# Fitting a nanobody to a helical site on a Brassica protein

An exposed helical surface poses a mixed chemical problem. Its nonpolar side chains can be buried, but a binder that covers them also displaces water from the polar groups nearby, and that has a cost. Here the surface belonged to a PGG domain-containing protein from Brassica, possibly a single domain of it, and the binder was a nanobody of 125 residues. Every structure and every effect of an edit was inferred by computer prediction, not measured.

Target sequence: MEAETDATKGQESKQQIRDEELFKAAESGNFLVFMSLSLQQLAKSISFRNKDGRSLLHVSASFGHSQIVKLLSSVDESKTVINSKDDEG

Starting nanobody: EVQLVESGGGLVQPGGSLRLSCAASGFTFDDYVMAWFRQAPGKEREGVSGIMSNDGETYYADSVKGRFTISSDNAKNTVYLQMNSLRPEDTAVYYCARLEIYSGSRVIKGLLLYWGKGTLVTVSS

Co-folded model of the target and the binder:
């Protein structure tokens, strides 16, 4: 199948581990995992979905982790502003 | 501006203990996270422990859970990391970090991440 071993798999492997780790962190309230990410990684993570189709924001909010919710919400809104400034002019 | 000064690093044998301190000054927001991160040579910086300003809830990386304890003394604006049962893999520069979170109504106005200079911890067998 698509078990490709191309030249970027090392970088892709680190990103895949972070997806699962991020959802565990959002569930457990582990803010440190999110603090360790670059702004680009945080912005990218907004679109991640777990196996149930839930976002990191949804999971964090469901478990009542307000600081993670605030961080993810702020990155999401900042990304929206940054991405849309070329459209808005 | 925010300044974070770590102290308490040093050389310690495996199984030993060390207590790190991080004195904070110049901060402007009441909504923040204080945390300890570490970076071993040739590795990415990783989170160790954190404590939230709003409820004092603490978090620990799995690799340090049960051995390290984070605490704060708000009267001294200081956060501590008590490190027990130290192992060679705990060798790293330990950084204090402060994430200041401020928001208006429903829209965040900024995230300000501040780092200390770091304090070296060496656990040598």
């Amino acid at each position: 199948m698509e078990a490709e071993t191309d030249a970027t798999k090392g970088q892709e492997s680190k990103q895949q581990i972070r997806d699962e780790e991020l959802f565990k962190a959002a569930e457990s309230g582990n803010f440190l995992v999110f603090m360790s990410l670059s702004l680009q990684q945080l912005a990218k993570s907004i679109s991640f979905r777990n196996k149930d189709g839930r976002s990191l924001l949804h999971v964090s909010a469901s478990f009542g982790h307000s600081q993670i919710v605030k961080l993810l919400s702020s990155v999401d809104e900042s990304k929206t502003v940054i991405n849309s400034k070329d459209d808005e002019g | 501006e925010v300044q974070l000064v770590e102290s308490g690093g040093g050389l310690v044998q495996p199984g030993g203990s060390l207590r790190l301190s991080c004195a904070a000054s110049g901060f402007t927001f009441d909504d923040y996270v204080m945390a300890w991160f570490r970076q071993a040579p040739g590795k990415e910086r990783e989170g160790v422990s954190g404590i939230m300003s709003n409820d004092g809830e603490t978090y620990y990386a799995d690799s340090v859970k049960g051995r390290f304890t984070i605490s704060s003394d708000n009267a001294k604006n200081t956060v501590y990391l008590q490190m027990n049962s130290l192992r060679p893999e705990d060798t790293a520069v330990y950084y204090c970090a402060r994430l200041e979170i401020y928001s208006g109504s429903r829209v965040i106005k900024g995230l300000l991440l501040y780092w200390g200079k770091g304090t070296l911890v060496t656990v040598s067998s």

Numbering runs sequentially along each chain, not by an antibody scheme. At the start, the binder's first recognition loop, CDR1, met the target's Phe31, Met35, Gln67 and Lys70. CDR2 lay against target residues 29 to 31 and Gln67, while CDR3 reached Met35, Leu71, Ser74 and Glu77. Each design was made from, and compared with, the best one so far, called the template. All edited positions belong to the binder.

## Design 1: positions 33 and 113

Threonine was put in place of Val33 in CDR1, and lysine in place of Leu113 in CDR3. The valine had rested on the target's Phe31 and Met35, and the leucine had grazed Met35. The pair was predicted to destabilize the complex. No reliable binding arrangement emerged, perhaps because both edits brought polar groups to a nonpolar patch.

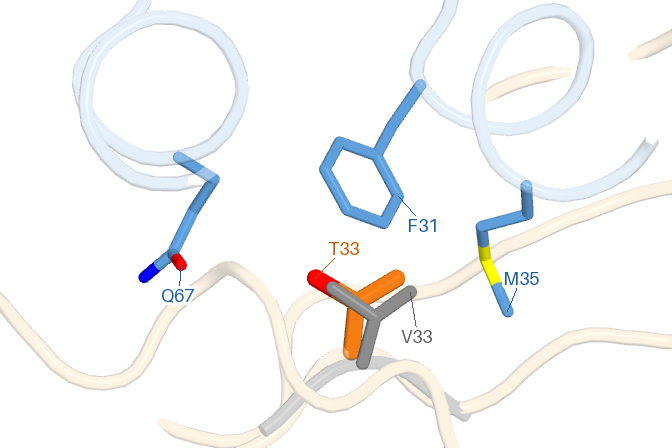
Threonine in place of Val33, overlaid on the template's pose near target Phe31 and Met35, with the old side chain gray, the new one orange and target residues blue. In every panel, a dashed line is a polar contact in that particular model; the text counts only contacts that most of the models share.

## Design 2: position 111

This design had tyrosine in place of Leu111, a CDR3 residue that lay against the target's Leu71. Predicted binding was essentially unchanged, so the template stayed. The ring reached the target's Leu39, Leu42, Leu71 and Val75, but the binder shifted and its Ile108 left target Ser74. Gains and losses may have cancelled.

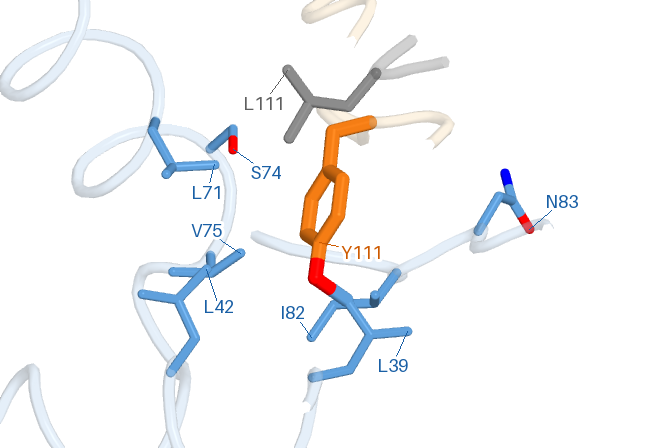
Tyrosine in place of Leu111, with target Leu39, Leu42, Leu71 and Val75.

## Design 3: position 31

Glutamine went in place of Asp31, which from CDR1 had made a hydrogen bond to the target's Gln67 and a salt bridge with its Lys70. The edit was predicted to be neutral and was not kept. Glutamine found no lasting partner, and in the shifted pose binder Leu111 lost target Leu71. The aspartate's bonds apparently added little, as is common where water competes for them.

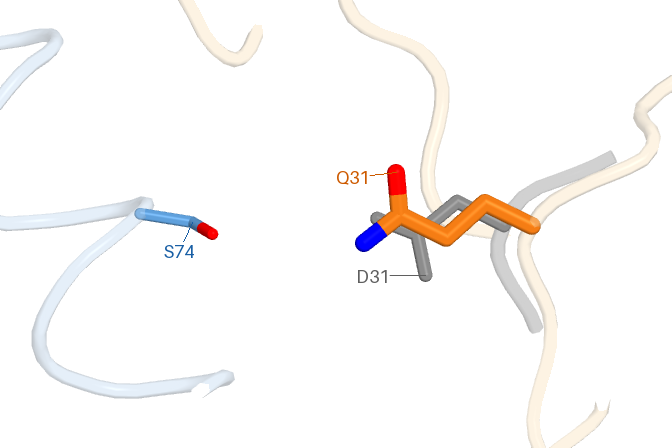
Glutamine in place of Asp31 near target Ser74, with the old binder overlaid on the new pose.

## Design 4: position 113

The one edit was methionine in place of Leu113, at the fringe of the target's Met35. Predicted affinity held about level, and leucine remained. Methionine settled against Met35, while binder Asp31 lost its hydrogen bond to target Gln67. One flexible nonpolar side chain seemed able to stand in for another here.

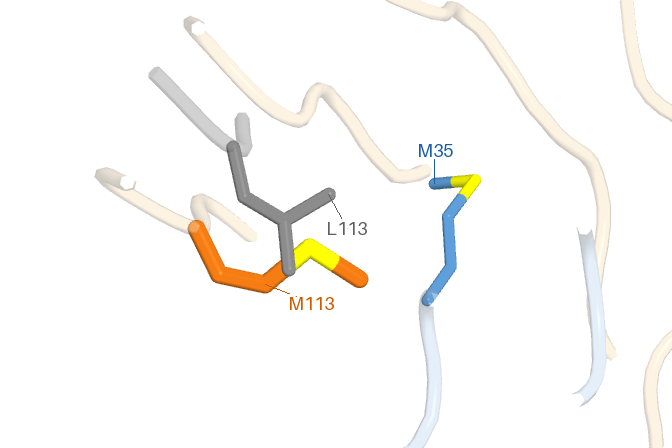
Methionine in place of Leu113, beside target Met35.

## Design 5: positions 50 and 59

CDR2 received phenylalanine in place of Gly50 and glutamine in place of Tyr59. The glycine had only brushed the target's Leu32, whereas the tyrosine had covered its loop residues Gly29 and Asn30. The result was a predicted loss. The binder could not be placed with confidence; crowding at position 50 or the missing ring at 59 could have been responsible.

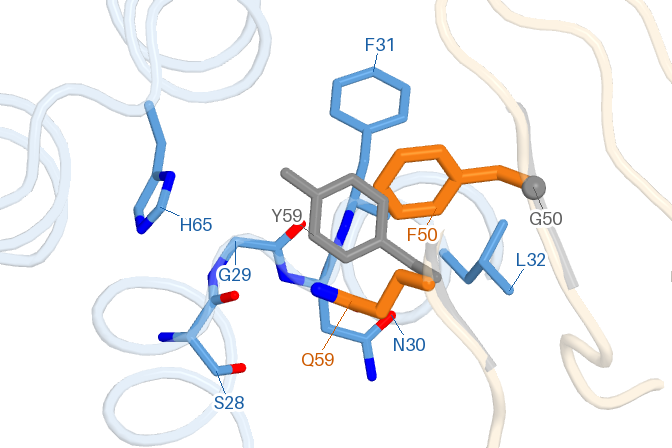
Phenylalanine in place of Gly50 and glutamine in place of Tyr59, overlaid on the template's pose near target Gly29, Asn30 and Leu32.

## Design 6: positions 52 and 54

Also in CDR2, phenylalanine was put in place of Met52, and aspartate in place of Asn54. The methionine had lain on the target's Phe31 and Gln67, and the asparagine had skimmed Ser66 and Gln67. Together the edits were predicted to stabilize the complex, and this design became the template.

Phe52 kept both target neighbors, and Asp54 formed a salt bridge with target Lys70. The pose shifted, and binder Asp31 gave up its hydrogen bond to Gln67. A rigid ring against an aromatic partner and a new charge pair were both plausible benefits, but their shares could not be separated.

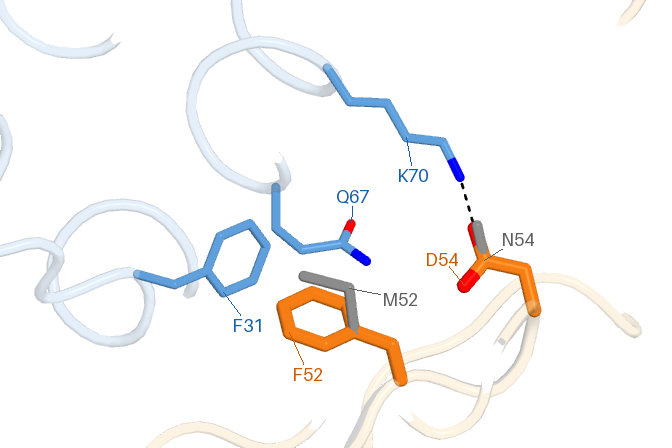
Phenylalanine in place of Met52 and aspartate in place of Asn54, with target Phe31, Gln67 and Lys70 and the old binder overlaid on the new pose.

## Design 7: positions 52 and 59

Next came leucine in place of Phe52 and arginine in place of Tyr59. Phe52 had contacted the target's Phe31 and Gln67; Tyr59 now lay on its Asn30 and Leu32, with a hydrogen bond to Asn30. Predicted affinity decreased. In a shifted pose, leucine retained both partners, while arginine stretched along target residues 29 to 32 and hydrogen-bonded to the Gly29 backbone. The contacts did not explain the loss, though two flat rings had been removed.

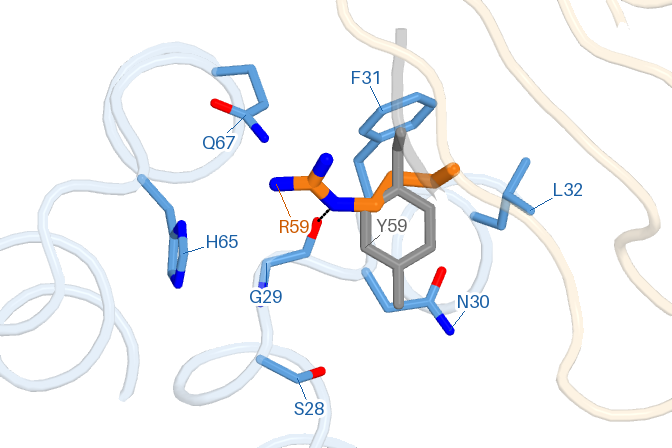
Arginine in place of Tyr59, with target Gly29, Asn30, Phe31 and Leu32.

## Design 8: positions 97 and 110

CDR3 carried leucine in place of Ala97, which had been marginally in touch with the target's Met35, and aspartate in place of Gly110, which had no steady partner. The combination was predicted to be deleterious. It gave no dependable pose. Both small residues may have been needed for the loop's own shape.

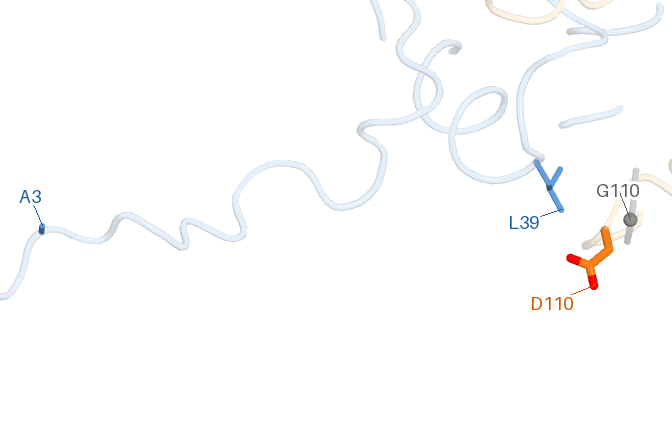
Aspartate in place of Gly110, with target Ala3 and Leu39.

## Design 9: positions 106 and 113

Glycine was introduced in place of Arg106, and aspartate in place of Leu113. The arginine had made no consistent target contact, but in this template the leucine sat against the target's Met35. Predicted binding was sharply reduced, and the pose became uncertain. Burying a carboxylate against methionine would be costly, although glycine might also have loosened CDR3.

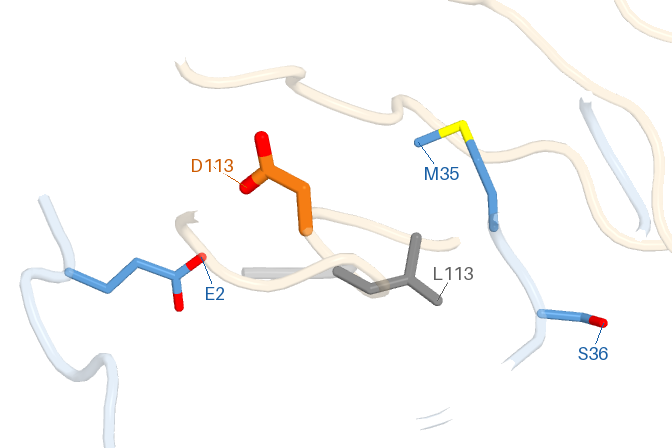
Aspartate in place of Leu113, near target Met35 and Ser36.

## Design 10: positions 111 and 112

These CDR3 neighbors changed together, with glycine in place of Leu111 and aspartate in place of Leu112. Leu111 now leaned on the target's Leu39, while Leu112 had no regular target contact. A large predicted loss followed, with no convincing placement of the binder. Stripping the nonpolar cover from Leu39 was one likely cause, and the added charge another.

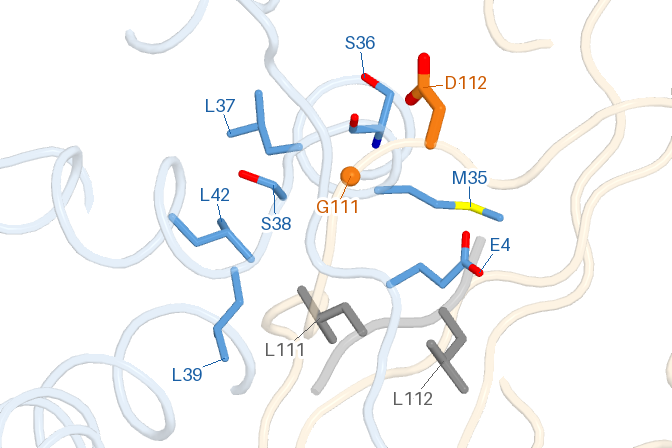
Glycine in place of Leu111 and aspartate in place of Leu112, overlaid on the template's pose near target Met35 and Leu39.

## Design 11: positions 52 and 54

Tyrosine stood in place of Phe52, the ring on the target's Phe31 and Gln67, and alanine in place of Asp54, the partner of target Lys70. The edits were predicted to destabilize the complex severely. No trustworthy pose was found. Alanine could not form the salt bridge, and the tyrosine hydroxyl may have lacked room or a partner.

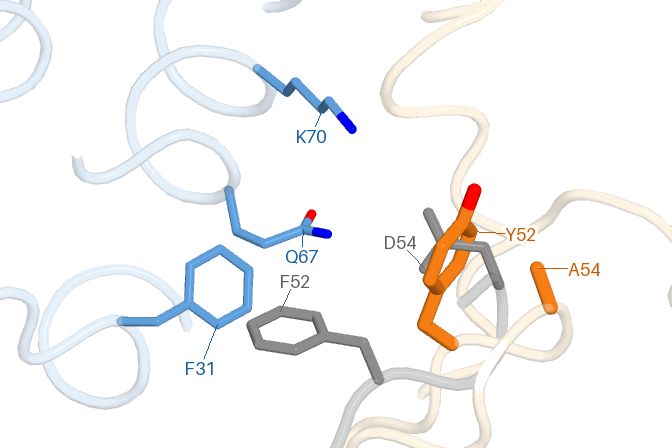
Tyrosine in place of Phe52 and alanine in place of Asp54, with target Phe31, Gln67 and Lys70.

## Design 12: positions 52 and 55

Tyrosine appeared both in place of Phe52, opposite the target's Phe31 and Gln67, and in place of Asp55, which had just reached Gln67. Predicted affinity decreased steeply, and the binder's position was again unresolved. Because Asp54 was intact this time, suspicion fell on the shared tyrosine at 52, but the bulk added at 55 could also have been to blame.

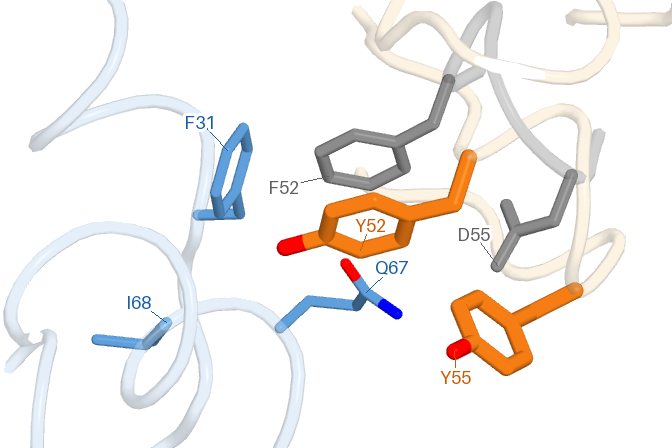
Tyrosine in place of both Phe52 and Asp55, with target Phe31, Gln67 and Ile68.

## Design 13: positions 111 and 113

Tyrosines were put in place of Leu111 and Leu113, which had rested on the target's Leu39 and Met35, respectively. This was predicted to be deleterious. The binder shifted, with Tyr111 touching target Leu39, Leu42 and Val75, and Tyr113 lying on Met35 and hydrogen-bonding to its backbone. These contacts gave no reason for a loss. Tyrosine at 111 had been neutral on the earlier template, so the strain may have come from position 113 or from having both rings.

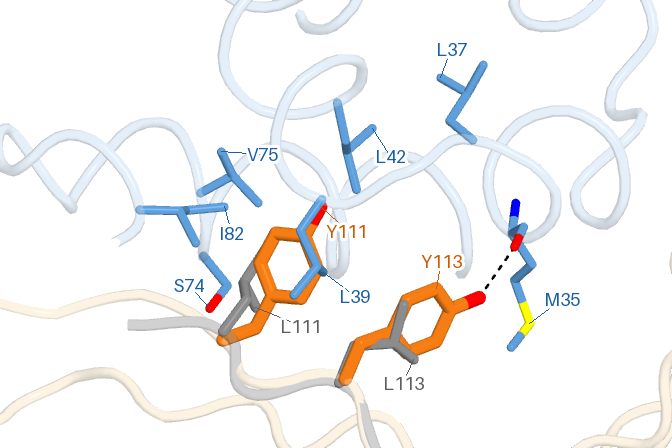
Tyrosine in place of both Leu111 and Leu113, with target Met35, Leu39, Leu42 and Val75 and the old binder overlaid on the new pose.

## Design 14: positions 52 and 98

This design combined leucine in place of Phe52 with lysine in place of Arg98 in CDR3. The ring had touched the target's Phe31 and Gln67, and the arginine had grazed Met35. Predicted binding was reduced. As the pose moved, Leu52 kept only Gln67, Lys98 had no stable target contact, and binder Asp31 came against target Lys70. Both designs with leucine at 52 had lost ground, suggesting a preference for phenylalanine, though each carried a second edit.

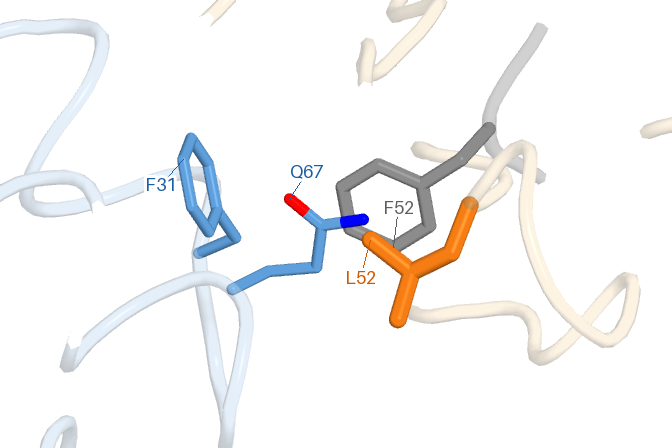
Leucine in place of Phe52, with target Phe31 and Gln67.

## Design 15: positions 111 and 113

Glycine in place of Leu111 and alanine in place of Leu113 shortened the side chains that had met the target's Leu39 and Met35. The predicted loss was large, and no well-defined complex emerged. Since no charge was added, the removal of nonpolar bulk seemed the simplest explanation, perhaps compounded by a more flexible loop.

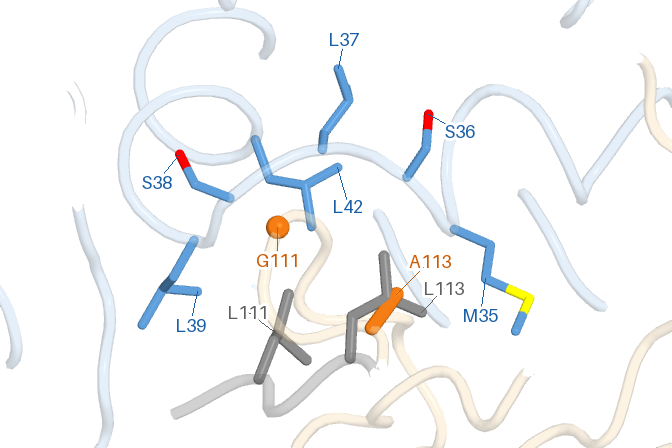
Glycine in place of Leu111 and alanine in place of Leu113, overlaid on the template's pose near target Met35 and Leu39.

## Design 16: position 112

Isoleucine went in place of Leu112, which had no persistent contact with the target. The edit was predicted to be beneficial and entered the template. Isoleucine had no steady partner either, but the pose shifted: binder Ala35 met target Leu32, and the backbone of binder Ile108 hydrogen-bonded to target Ser78. The effect was presumably indirect, with branching close to the backbone favoring a different CDR3 shape.

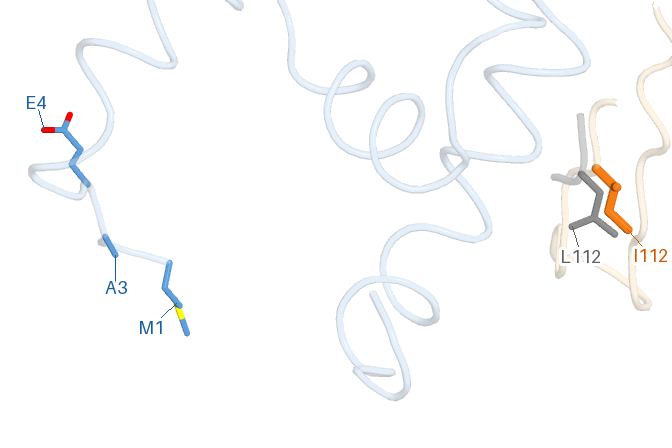
Isoleucine in place of Leu112, with target Met1, Ala3 and Glu4.

## Design 17: positions 57 and 109

Serine was put in place of Glu57 in CDR2, and isoleucine in place of Lys109 in CDR3. The glutamate had brushed the target's Ser66 and Gln67, and the lysine had lacked a steady partner. Predicted affinity increased greatly, and both edits were carried forward.

In the adjusted pose, Ser57 only skimmed target Gln67 and Ile109 only skimmed target Leu39, too little to explain so large a gain. Removing two unpaired charges from the rim may have lowered the cost of shedding water, or the loops may have settled differently. Neither edit was tested alone.

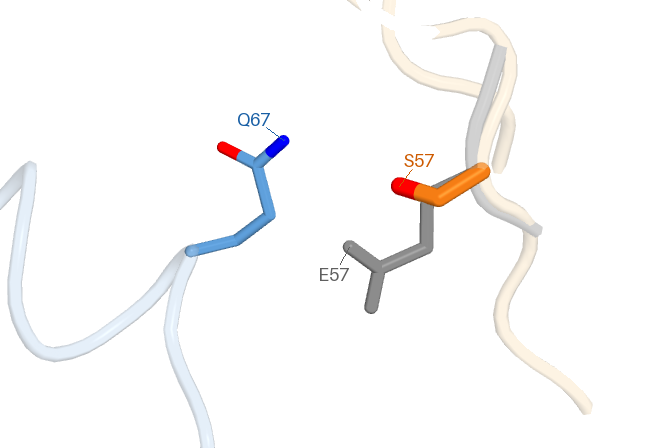
Serine in place of Glu57 near target Gln67, with the old binder overlaid on the new pose.

## Design 18: position 108

Leucine was tried in place of Ile108, which by now lay on the target's Leu39 and Ser74 and shared a backbone-to-backbone hydrogen bond with Ser74. The edit was predicted to destabilize the complex. Leucine made only glancing contact with target Ser78 and Ile82. The pose changed so that binder Ile109 lay on Ser74 and Ser78, its backbone hydrogen-bonding to the latter. Isoleucine's branching at 108 had probably helped hold the loop in register.

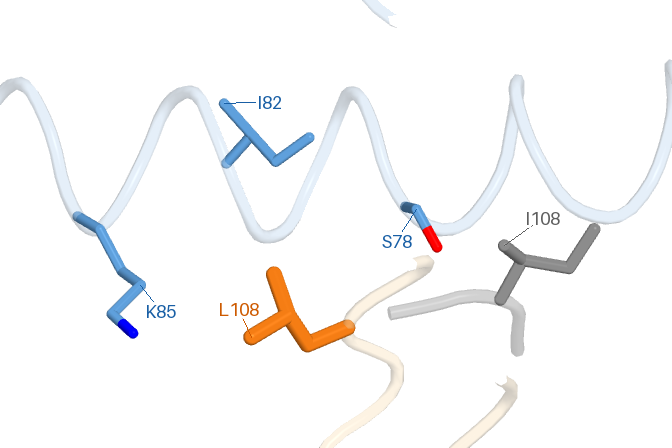
Leucine in place of Ile108, with target Ser78 and Ile82 and the old binder overlaid on the new pose.

## Design 19: positions 52 and 109

Methionine was put in place of both Phe52, on the target's Phe31 and Gln67, and Ile109, at the edge of its Leu39. Predicted binding was greatly reduced. Met52 kept both neighbors, but Met109 had no steady one and the binder shifted. Its Ala35 left target Leu32, its Ile108 left Leu39, and its Asp55 lost a hydrogen bond to Gln67. The flexible methionines may have braced the loops less well than the residues they replaced.

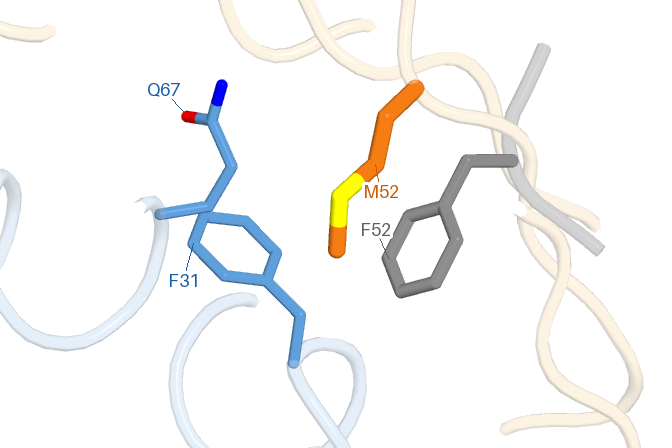
Methionine in place of Phe52, with target Phe31 and Gln67.

## What the predictions favored at this site

The best design overall was design 17, a large predicted gain over the start with a confidently modelled interface. It carried phenylalanine in place of Met52, aspartate in place of Asn54, serine in place of Glu57, isoleucine in place of Lys109 and isoleucine in place of Leu112.

Final nanobody: EVQLVESGGGLVQPGGSLRLSCAASGFTFDDYVMAWFRQAPGKEREGVSGIFSDDGSTYYADSVKGRFTISSDNAKNTVYLQMNSLRPEDTAVYYCARLEIYSGSRVIIGLILYWGKGTLVTVSS

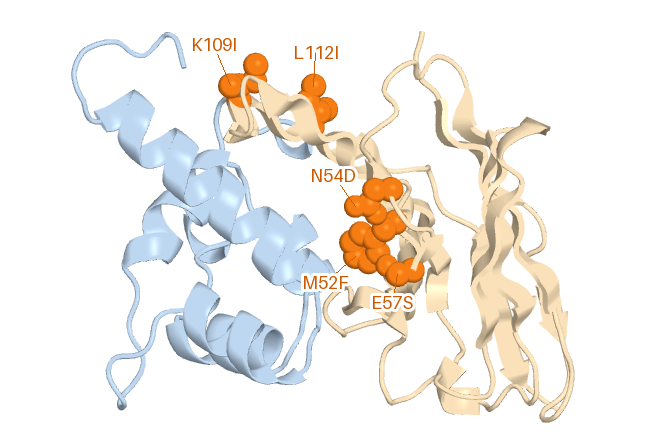
The whole final complex, with the target pale blue, the binder pale orange and the side chains that differ from the start as orange spheres.

The predictions favored nonpolar cover for the target's Phe31, Leu32, Met35 and Leu39. Binder Val33 and Phe52 covered Phe31, Ala35 and framework Phe37 shared Leu32 and Met35, Leu99 and Leu113 added to Met35, and Ile108 and Leu111 met Leu39. Phenylalanine was preferred at 52, and substantial nonpolar side chains at 111 and 113. Isoleucine beat leucine at both 108 and 112, the clearest evidence from single edits that shape mattered.

At the polar rim, the favored design offered matched partners. Binder Asp54 paired with target Lys70, Asp54 and Asp55 hydrogen-bonded to Gln67, and Tyr59 lay on the target's loop with a hydrogen bond to Asn30. Binder positions 57 and 109 did best uncharged.

The predictions argued against charge or very small residues at binder positions 111 to 113, tyrosine or aliphatic replacements for Phe52, loss of Tyr59, and added bulk at 50, 97 or 110. These warnings all came from paired edits, so each held less firmly for any one position.